The starting design was a 65-residue minibinder that laid two helices and their connecting loop against the protein component of ribonuclease P from Actinomycetes. All structures and effects on binding described here were computed, not measured.

Target sequence: MLPTDNRLRRREDFATAVRRGRRAGRPLLVVHLRSGSTDPHASGESAPPTRAGFVVSKAVGGAVVRNRVKRRLRHLMRERLSELPPGSLVVVRALPGAGDADHAQLARDLDAALQRLQGRGAR

Starting binder sequence: NENEPLTPAERAAKLAEMNRLGNKQLLIHARVFPESGDDDAWERDPEFNALDRRFVALYRRVYGR

Backbone model:
């Protein structure tokens, strides 16, 4: 389950991830990432936590299937939050094939997307 | 024809259109997403659903699913 502080809840933050973030598409999912910044010693306030939101359309399956896919993606993303800069905004969209995918297939696609989005040349 | 393999150029064009439609869908989702946390607000938006049908048709053509 994704902790409350890591859930994307604000409309503006969701739109920011889509409009100003980078996008990586895989066969089972698409990730939009607006990377947070490592503010040098921001005084008075700690950096906001990374937040993630999930979109699973009717094309993925019925309600039971969509809820299962959402739970799997939340679990997978929870395990990867520390890999992203603080304050990042993430939107994960499940594609139709995600309804029939197993856990390893979803994990592979999520990791591939996140790795591509975090590539900045060196490292 | 749905049974013909896509050329690389055709595949790229369909992926680009999927990206365009998908971004529109996500922005509609963001606009209609209620503060109460109803993650399924898109289910009531007819524009989102019309875009979804086009998106899915492209997806199935590209990935064969």
């Amino acid at each position: 389950m994704l902790p409350t502080d890591n859930r994307l809840r604000r409309r503006e933050d969701f739109a920011t991830a889509v409009r100003r973030g980078r996008r990586a598409g895989r066969p089972l999912l698409v990730v939009h990432l607006r990377s947070g910044s490592t503010d040098p010693h921001a005084s008075g306030e700690s950096a906001p936590p990374t937040r993630a939101g999930f979109v699973v359309s009717k094309a993925v399956g019925g309600a039971v299937v969509r809820n299962r896919v959402k739970r799997r993606l939340r679990h997978l993303m929870r395990e990867r939050l520390s890999e992203l800069p603080p304050g990042s905004l993430v939107v994960v969209r499940a594609l139709p094939g995600a309804g029939d995918a197993d856990h390893a297939q979803l994990a592979r696609d999520l990791d591939a997307a996140l790795q591509r989005l975090q590539g900045r040349g060196a490292r | 024809n749905e049974n013909e393999p896509l050329t690389p150029a055709e595949r790229a064009a369909k992926l680009a259109e999927m990206n365009r439609l998908g971004n529109k869908q996500l922005l509609i989702h963001a606009r209609v997403f209620p503060e109460s946390g109803d993650d399924d607000a898109w289910e009531r938006d007819p524009e989102f659903n019309a875009l979804d049908r086009r998106f899915v048709a492209l997806y199935r053509r590209v990935y064969g699913r």

On the binder's first helix, Leu26, Leu27, His29 and Ala30 covered a nonpolar patch around target Phe14, Ala15, Val18 and Val55. Acidic side chains in the loop paired with target Arg66, Lys70 and Arg74. From the second helix, binder Asp52, Phe55 and Tyr59 met the target stretch from Arg93 to Gly97. Each round made substitutions in the running best, initially this design.

## Round 1

His29Asn/Phe33Pro altered the first helix, where the histidine had rested on target Phe14 and Val55 and the phenylalanine on target Arg9. For this binder, predicted association was disfavored relative to the running best. The asparagine only grazed the histidine's partners, and the proline had no steady contact. Lost packing or helix distortion by proline may have been responsible.

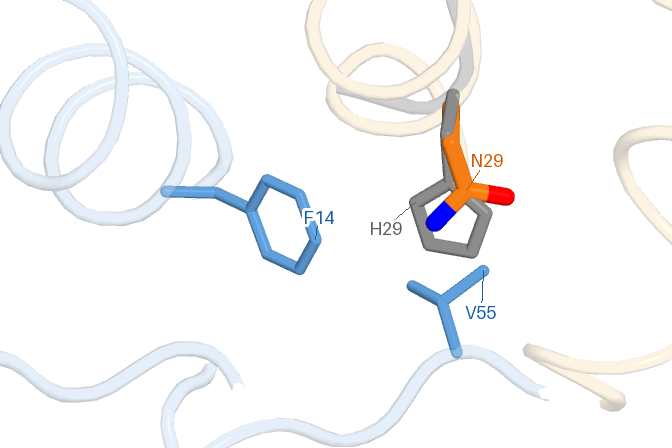
His29Asn beside target Phe14 and Val55, with the old side chain gray, the new one orange and target residues blue. Dashes in these pictures mark polar contacts in a single prediction; only those that persist from model to model count as bonds in the text.

## Round 2

Asp39Glu lengthened a loop side chain that had formed a salt bridge with target Arg74. It was expected to leave the complex about as stable, and was not retained. The glutamate reached target Lys70 as well, but an extra salt bridge may be worth little where water competes for the charges.

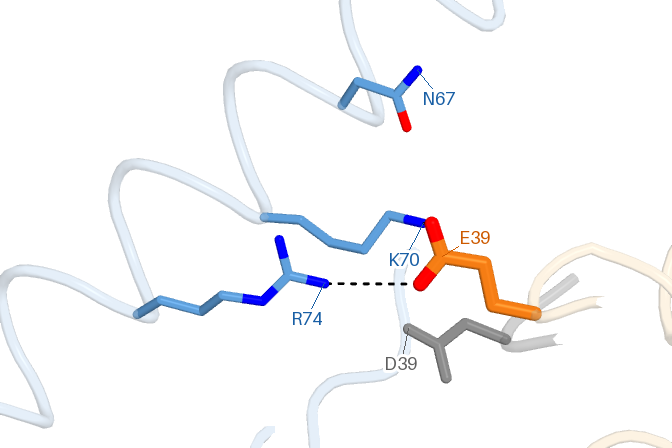
Asp39Glu with target Asn67, Lys70 and Arg74.

## Round 3

Asp52Leu removed a second-helix carboxylate that had hydrogen-bonded to target Ser57 and paired with target Arg93. The variant's modelled hold was essentially unchanged, and the running best stood. The leucine lay against target Ser57 and Ala59, while binder Trp42 gained contact with target Val55. New packing plausibly offset the lost polar bonds.

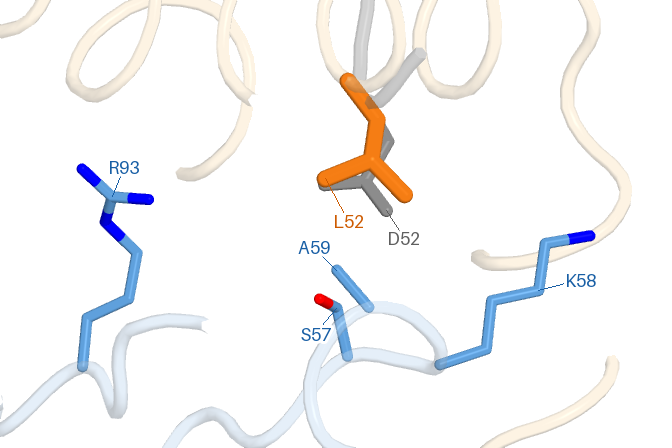
Asp52Leu with target Ser57, Ala59 and Arg93.

## Round 4

Leu26Ile/Leu27Tyr replaced adjacent first-helix leucines, the former lying on target Val18, His32 and Val55, the latter on target Ala15, Val18 and Arg19. Were the pair adopted, the target was predicted to be held more weakly. The isoleucine traded target Val55 for Phe14 and Val91, and the tyrosine missed target Arg19. A β-branched side chain may have fitted the patch less well, although neither substitution was tested alone.

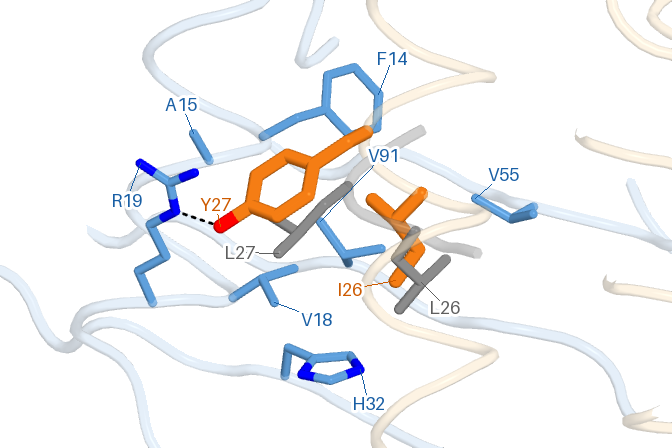
Leu26Ile/Leu27Tyr with target Phe14, Ala15, Val18, Arg19, His32, Val55 and Val91.

## Round 5

Trp42Leu/Tyr59Leu removed two aromatic side chains. The loop tryptophan had covered target Val56, Ser57 and Lys58; the second-helix tyrosine had rested on target Leu95 and Pro96 and hydrogen-bonded to the target backbone at Pro27 and Gly97. For this binder, computed association was strongly disfavored. It could not be placed reliably on the target, so no new contacts were available to explain the loss.

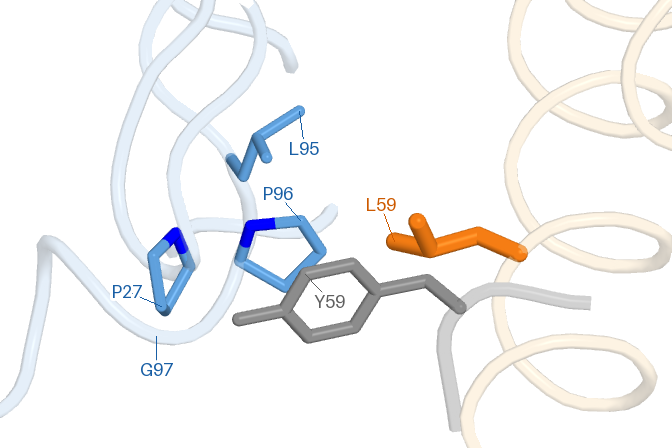
Tyr59Leu with target Pro27, Leu95, Pro96 and Gly97.

## Round 6

Phe55Arg/Arg65Val changed a second-helix ring lying on target Arg93 and Leu95, and the terminal residue, which had brushed target Gly97. The pair was expected to weaken the complex. The valine made no lasting contact, while the new arginine sat against target Arg93, which lost its salt bridge to binder Asp52. Repulsion between the arginines was a likely contributor.

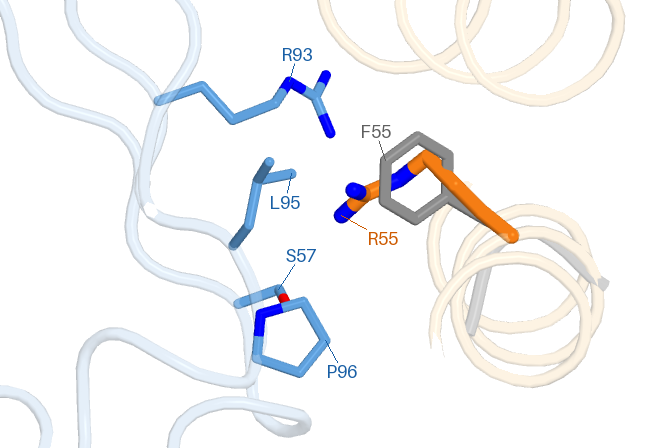
Phe55Arg with target Ser57, Arg93, Leu95 and Pro96.

## Round 7

Tyr59Arg replaced only the tyrosine that had bridged the target backbone at Pro27 and Gly97. In this variant, the predicted hold was far weaker. The arginine still bonded to target Pro27 and lay on target Leu95 and Pro96, but the Gly97 bond disappeared, as did the contact of binder Tyr63 with target Pro27. The site seemed to prefer a rigid ring with a well-placed hydroxyl to a flexible, charged chain.

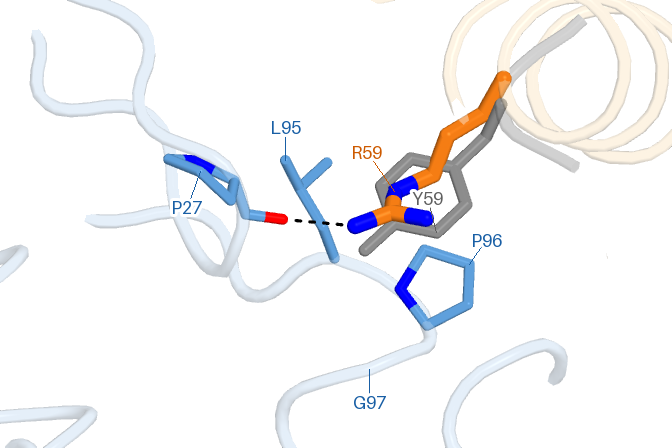
Tyr59Arg with target Pro27, Leu95, Pro96 and Gly97.

## Round 8

Gly22Met added a side chain where the first helix had scarcely met target Arg93. With it adopted, the target was expected to be held more weakly. The methionine reached target Val30 and Arg93, but binder Asn19 lost its hydrogen bond to target Arg23. The added bulk may have disturbed the seating of the helix.

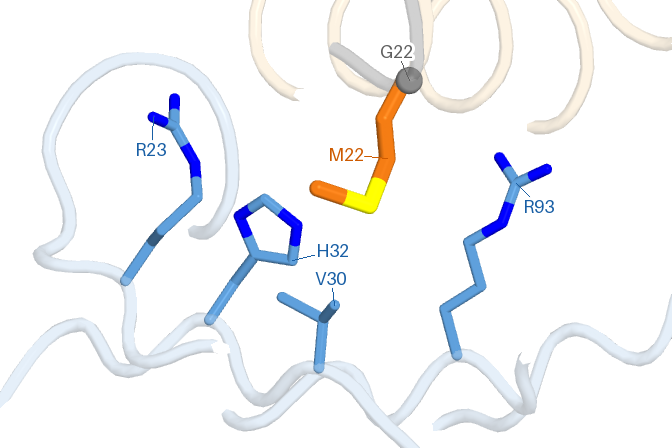
Gly22Met with target Arg23, Val30, His32 and Arg93.

## Round 9

Leu27Phe/Tyr63Ser exchanged the leucine on target Ala15, Val18 and Arg19 and the second-helix tyrosine on target Pro27. For the binder carrying both, modelled association was heavily disfavored. The phenylalanine missed target Val18, the serine found no stable partner, and binder Tyr59 lost its bond to target Gly97. The resemblance to round 7 suggested, without proving, that the end of the second helix had loosened.

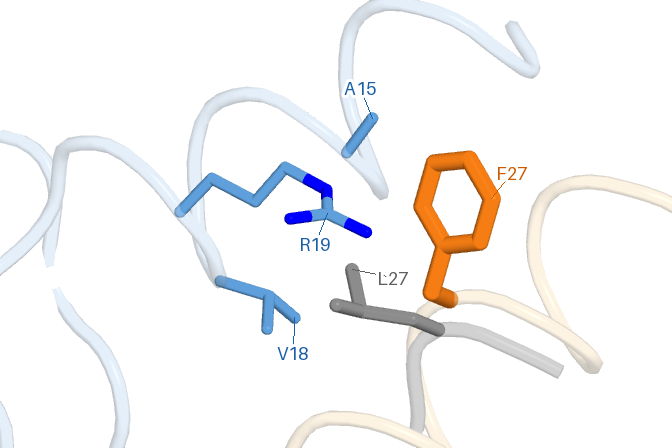
Leu27Phe with target Ala15, Val18 and Arg19.

## Round 10

Pro34Glu replaced a proline late in the first helix that had only skimmed target Arg11. It was expected to strengthen the complex, and the variant became the running best. The glutamate lay along target Arg11 and hydrogen-bonded to its backbone, while binder Ala30 and Arg31 also closed on that residue, the latter despite its like charge. An acid probably suited this basic surface, and removing proline may have helped the helix settle.

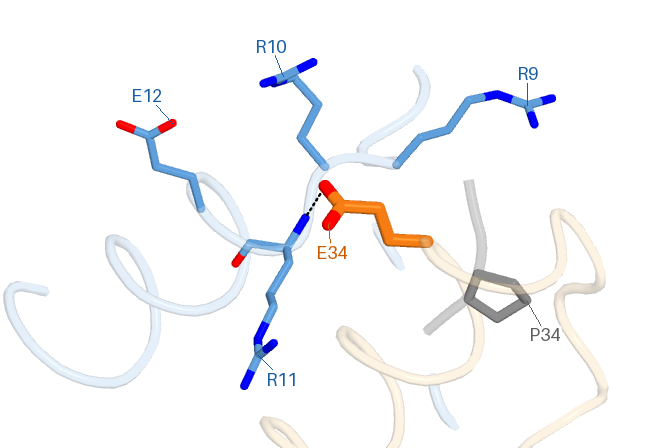
Pro34Glu with target Arg9, Arg10, Arg11 and Glu12.

## Round 11

Phe33Leu/Asp39Glu changed a ring that now touched target Arg9 and Phe14, and an aspartate now paired with target Lys70 and Arg74. The variant's computed hold was about the same, and neither substitution was kept. The leucine made only marginal contact, and the glutamate paired with target Arg74 alone. The ring's packing was apparently dispensable in this setting.

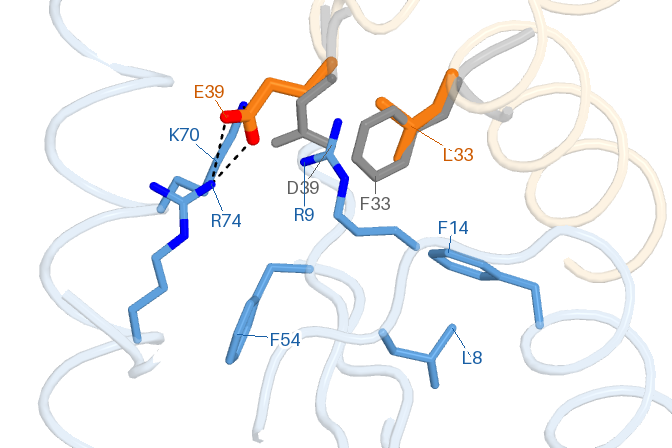
Phe33Leu/Asp39Glu with target Arg9, Phe14, Lys70 and Arg74.

## Round 12

Asn19Glu/Asp39Glu altered a first-helix asparagine hydrogen-bonded to target Arg23, along with the same loop aspartate. With the pair adopted, the target was predicted to be held more tightly, and both were carried forward. Binder Glu19 rested on target Arg23 without the hydrogen bond, Glu39 kept both salt bridges, and binder Leu27 and Asp52 regained contact with target Val18 and Ser57, respectively. The earlier neutral results with Asp39Glu pointed toward the new negative charge near target Arg23, but Asn19Glu was not tested alone.

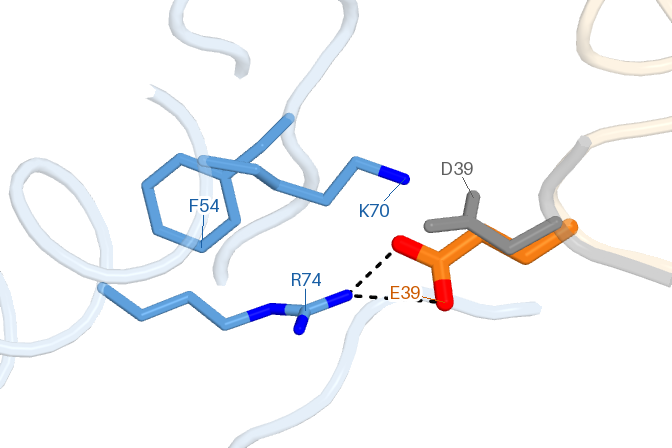
Asp39Glu with target Phe54, Lys70 and Arg74.

## Round 13

Trp42His/Tyr63Arg replaced the loop tryptophan, then on target Val56 and Lys58, and the tyrosine on target Pro27. For this binder, predicted association was favored, making it the running best. The histidine touched the target only lightly, the arginine preserved the contact with target Pro27, and binder Phe48 newly settled on target Val55 and Ser57. A smaller loop residue may have let the second helix approach, though the two effects were not separated.

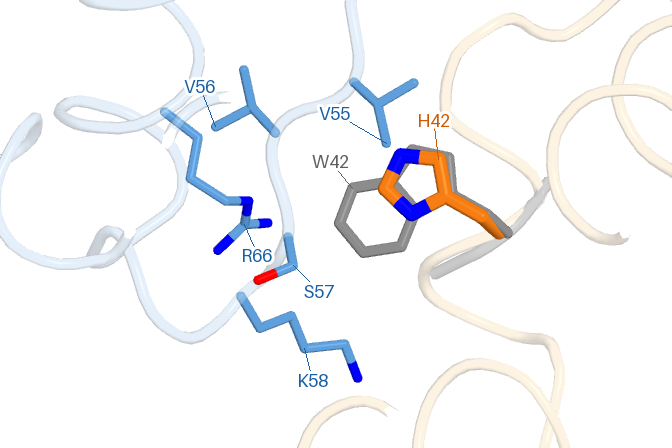
Trp42His with target Val55, Val56, Ser57 and Lys58.

## Round 14

Ala30Leu/His42Arg enlarged an alanine set against target Arg11 and Phe14, and replaced the histidine that grazed target Val55 to Ser57. The pair was expected to weaken the complex greatly. The leucine met target Phe14 and Ala15, and the arginine hardly engaged, while binder Arg31 and Phe33 lost target Arg11 and Arg9, respectively. One plausible reading was that leucine wedged this end of the first helix away.

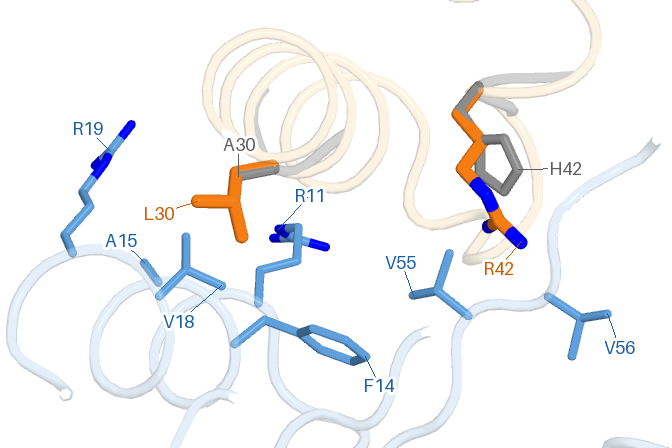
Ala30Leu/His42Arg with target Arg11, Phe14, Ala15, Val55 and Val56, the old binder superimposed on the new pose.

## Round 15

Leu27Arg introduced a charge where leucine had covered target Ala15, Val18 and Arg19. In this variant, the modelled hold was roughly unchanged, and leucine stayed. The arginine made no persistent target contact, which suggested that packing at this position contributed little.

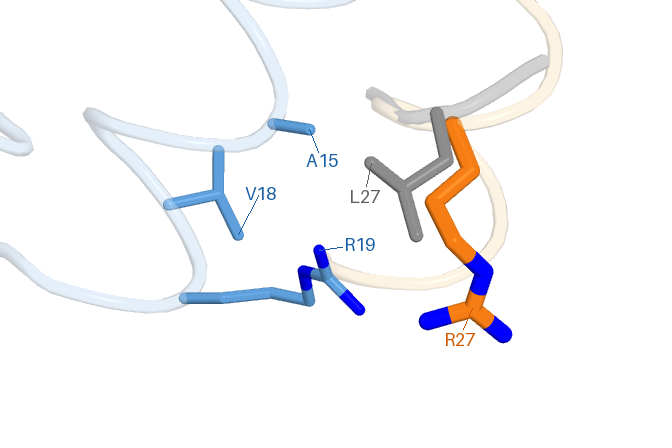
Leu27Arg with target Ala15, Val18 and Arg19.

## Round 16

Asp52Glu extended the acid bonded to target Ser57 and Arg93. Were it adopted, the target was expected to be held about equally tightly, so aspartate remained. The glutamate kept both interactions and added a hydrogen bond to the backbone of target Ala59, which lost contact with binder Val56. Gain and loss may have cancelled.

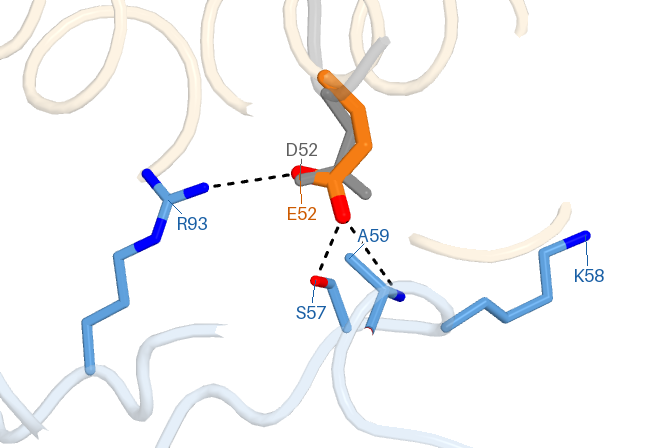
Asp52Glu with target Ser57, Ala59 and Arg93.

## Round 17

Phe48Ile/Asp52Asn removed the second-helix ring on target Val55 and Ser57 and neutralized the aspartate paired with target Arg93. For this binder, computed association was strongly disfavored. The isoleucine had no steady partner, the asparagine bonded only to target Ser57, and binder Gln25 lost its hydrogen bond to target Arg93. Losing the charge had been tolerated in round 3, so suspicion fell on the missing ring, although the background differed.

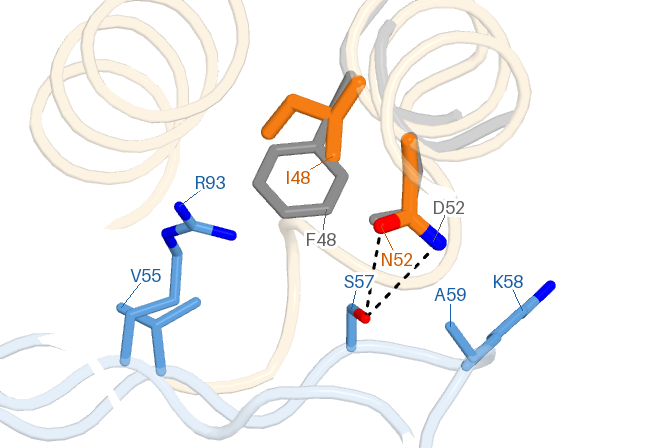
Phe48Ile/Asp52Asn with target Val55, Ser57 and Arg93.

## Round 18

Glu19Trp/Phe55Arg replaced the glutamate on target Arg23 and the phenylalanine on target Arg93 and Leu95. The pair was expected to weaken the complex. The tryptophan still lay on target Arg23, but, as in round 6, the arginine approached target Arg93 and binder Asp52 lost its salt bridge. The recurrence supported charge repulsion as a cause, without isolating it.

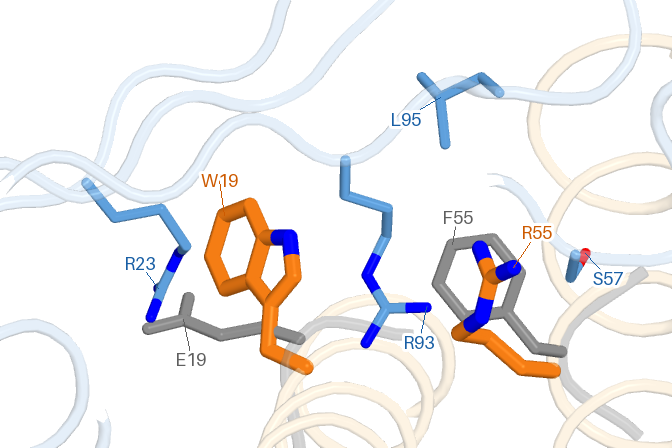
Glu19Trp/Phe55Arg with target Arg23, Arg93 and Leu95.

## Round 19

Gly22Trp/Glu34Lys enlarged the glycine near target Arg93 and reversed the charge of the glutamate bonded to target Arg11. The variant's predicted hold was much weaker. The tryptophan contacted target His32, Val55, Val91 and Arg93, taking the first two from binder Leu26, while the lysine found no stable contact. Crowding and a positive charge facing a basic surface may both have contributed.

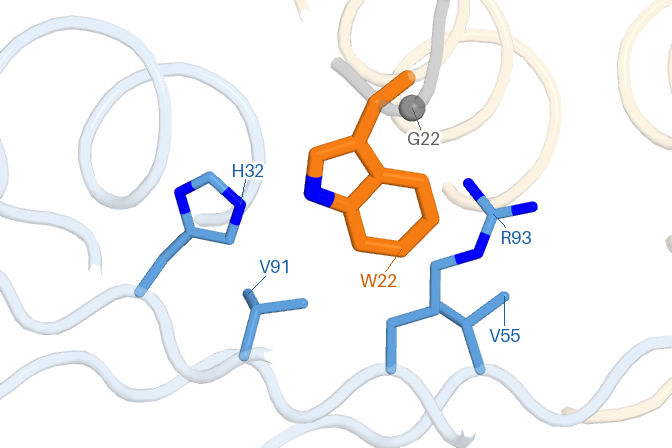
Gly22Trp with target His32, Val55, Val91 and Arg93.

## The overall best and the target's preferences

The best design was that of round 13, which carried Asn19Glu/Pro34Glu/Asp39Glu/Trp42His/Tyr63Arg. It was predicted to bind far better than the start, with a confidently modelled interface.

Final binder sequence: NENEPLTPAERAAKLAEMERLGNKQLLIHARVFEESGDEDAHERDPEFNALDRRFVALYRRVRGR

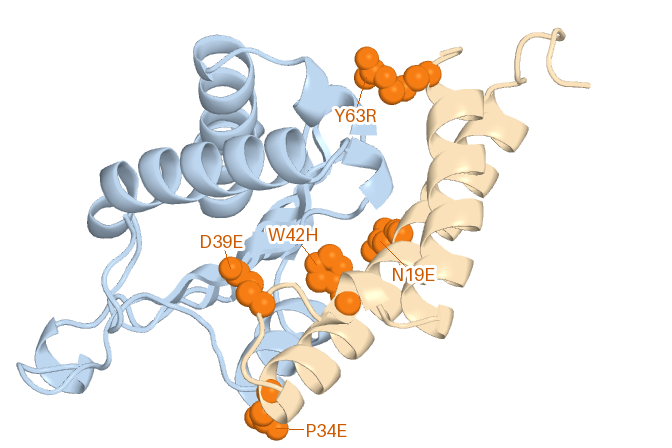
The final complex, with the target pale blue, the binder pale orange and side chains that differ from the start as orange spheres.

The predictions favored a closely seated first helix, with binder Leu26 and His29 on the nonpolar patch around target Phe14, Val18 and Val55, and small residues at binder positions 22 and 30. On the second helix they favored aromatic rings at 48, 55 and, most clearly, 59, where tyrosine bridged two target backbone sites, together with a side chain at 63 long enough to reach target Pro27. Around this core, the best design placed acids at binder positions 19, 34, 39, 40 and 43 against target arginines and lysines. Binder positions 27 and 52 tolerated quite different side chains.

The predictions argued against bulk at binder positions 22 and 30, positive charge at 34, 55 and 59, and loss of the rings at 48, 55 and 59, although several of these preferences rested on paired substitutions. Additional contacts were not favored when they displaced those that seated the helices.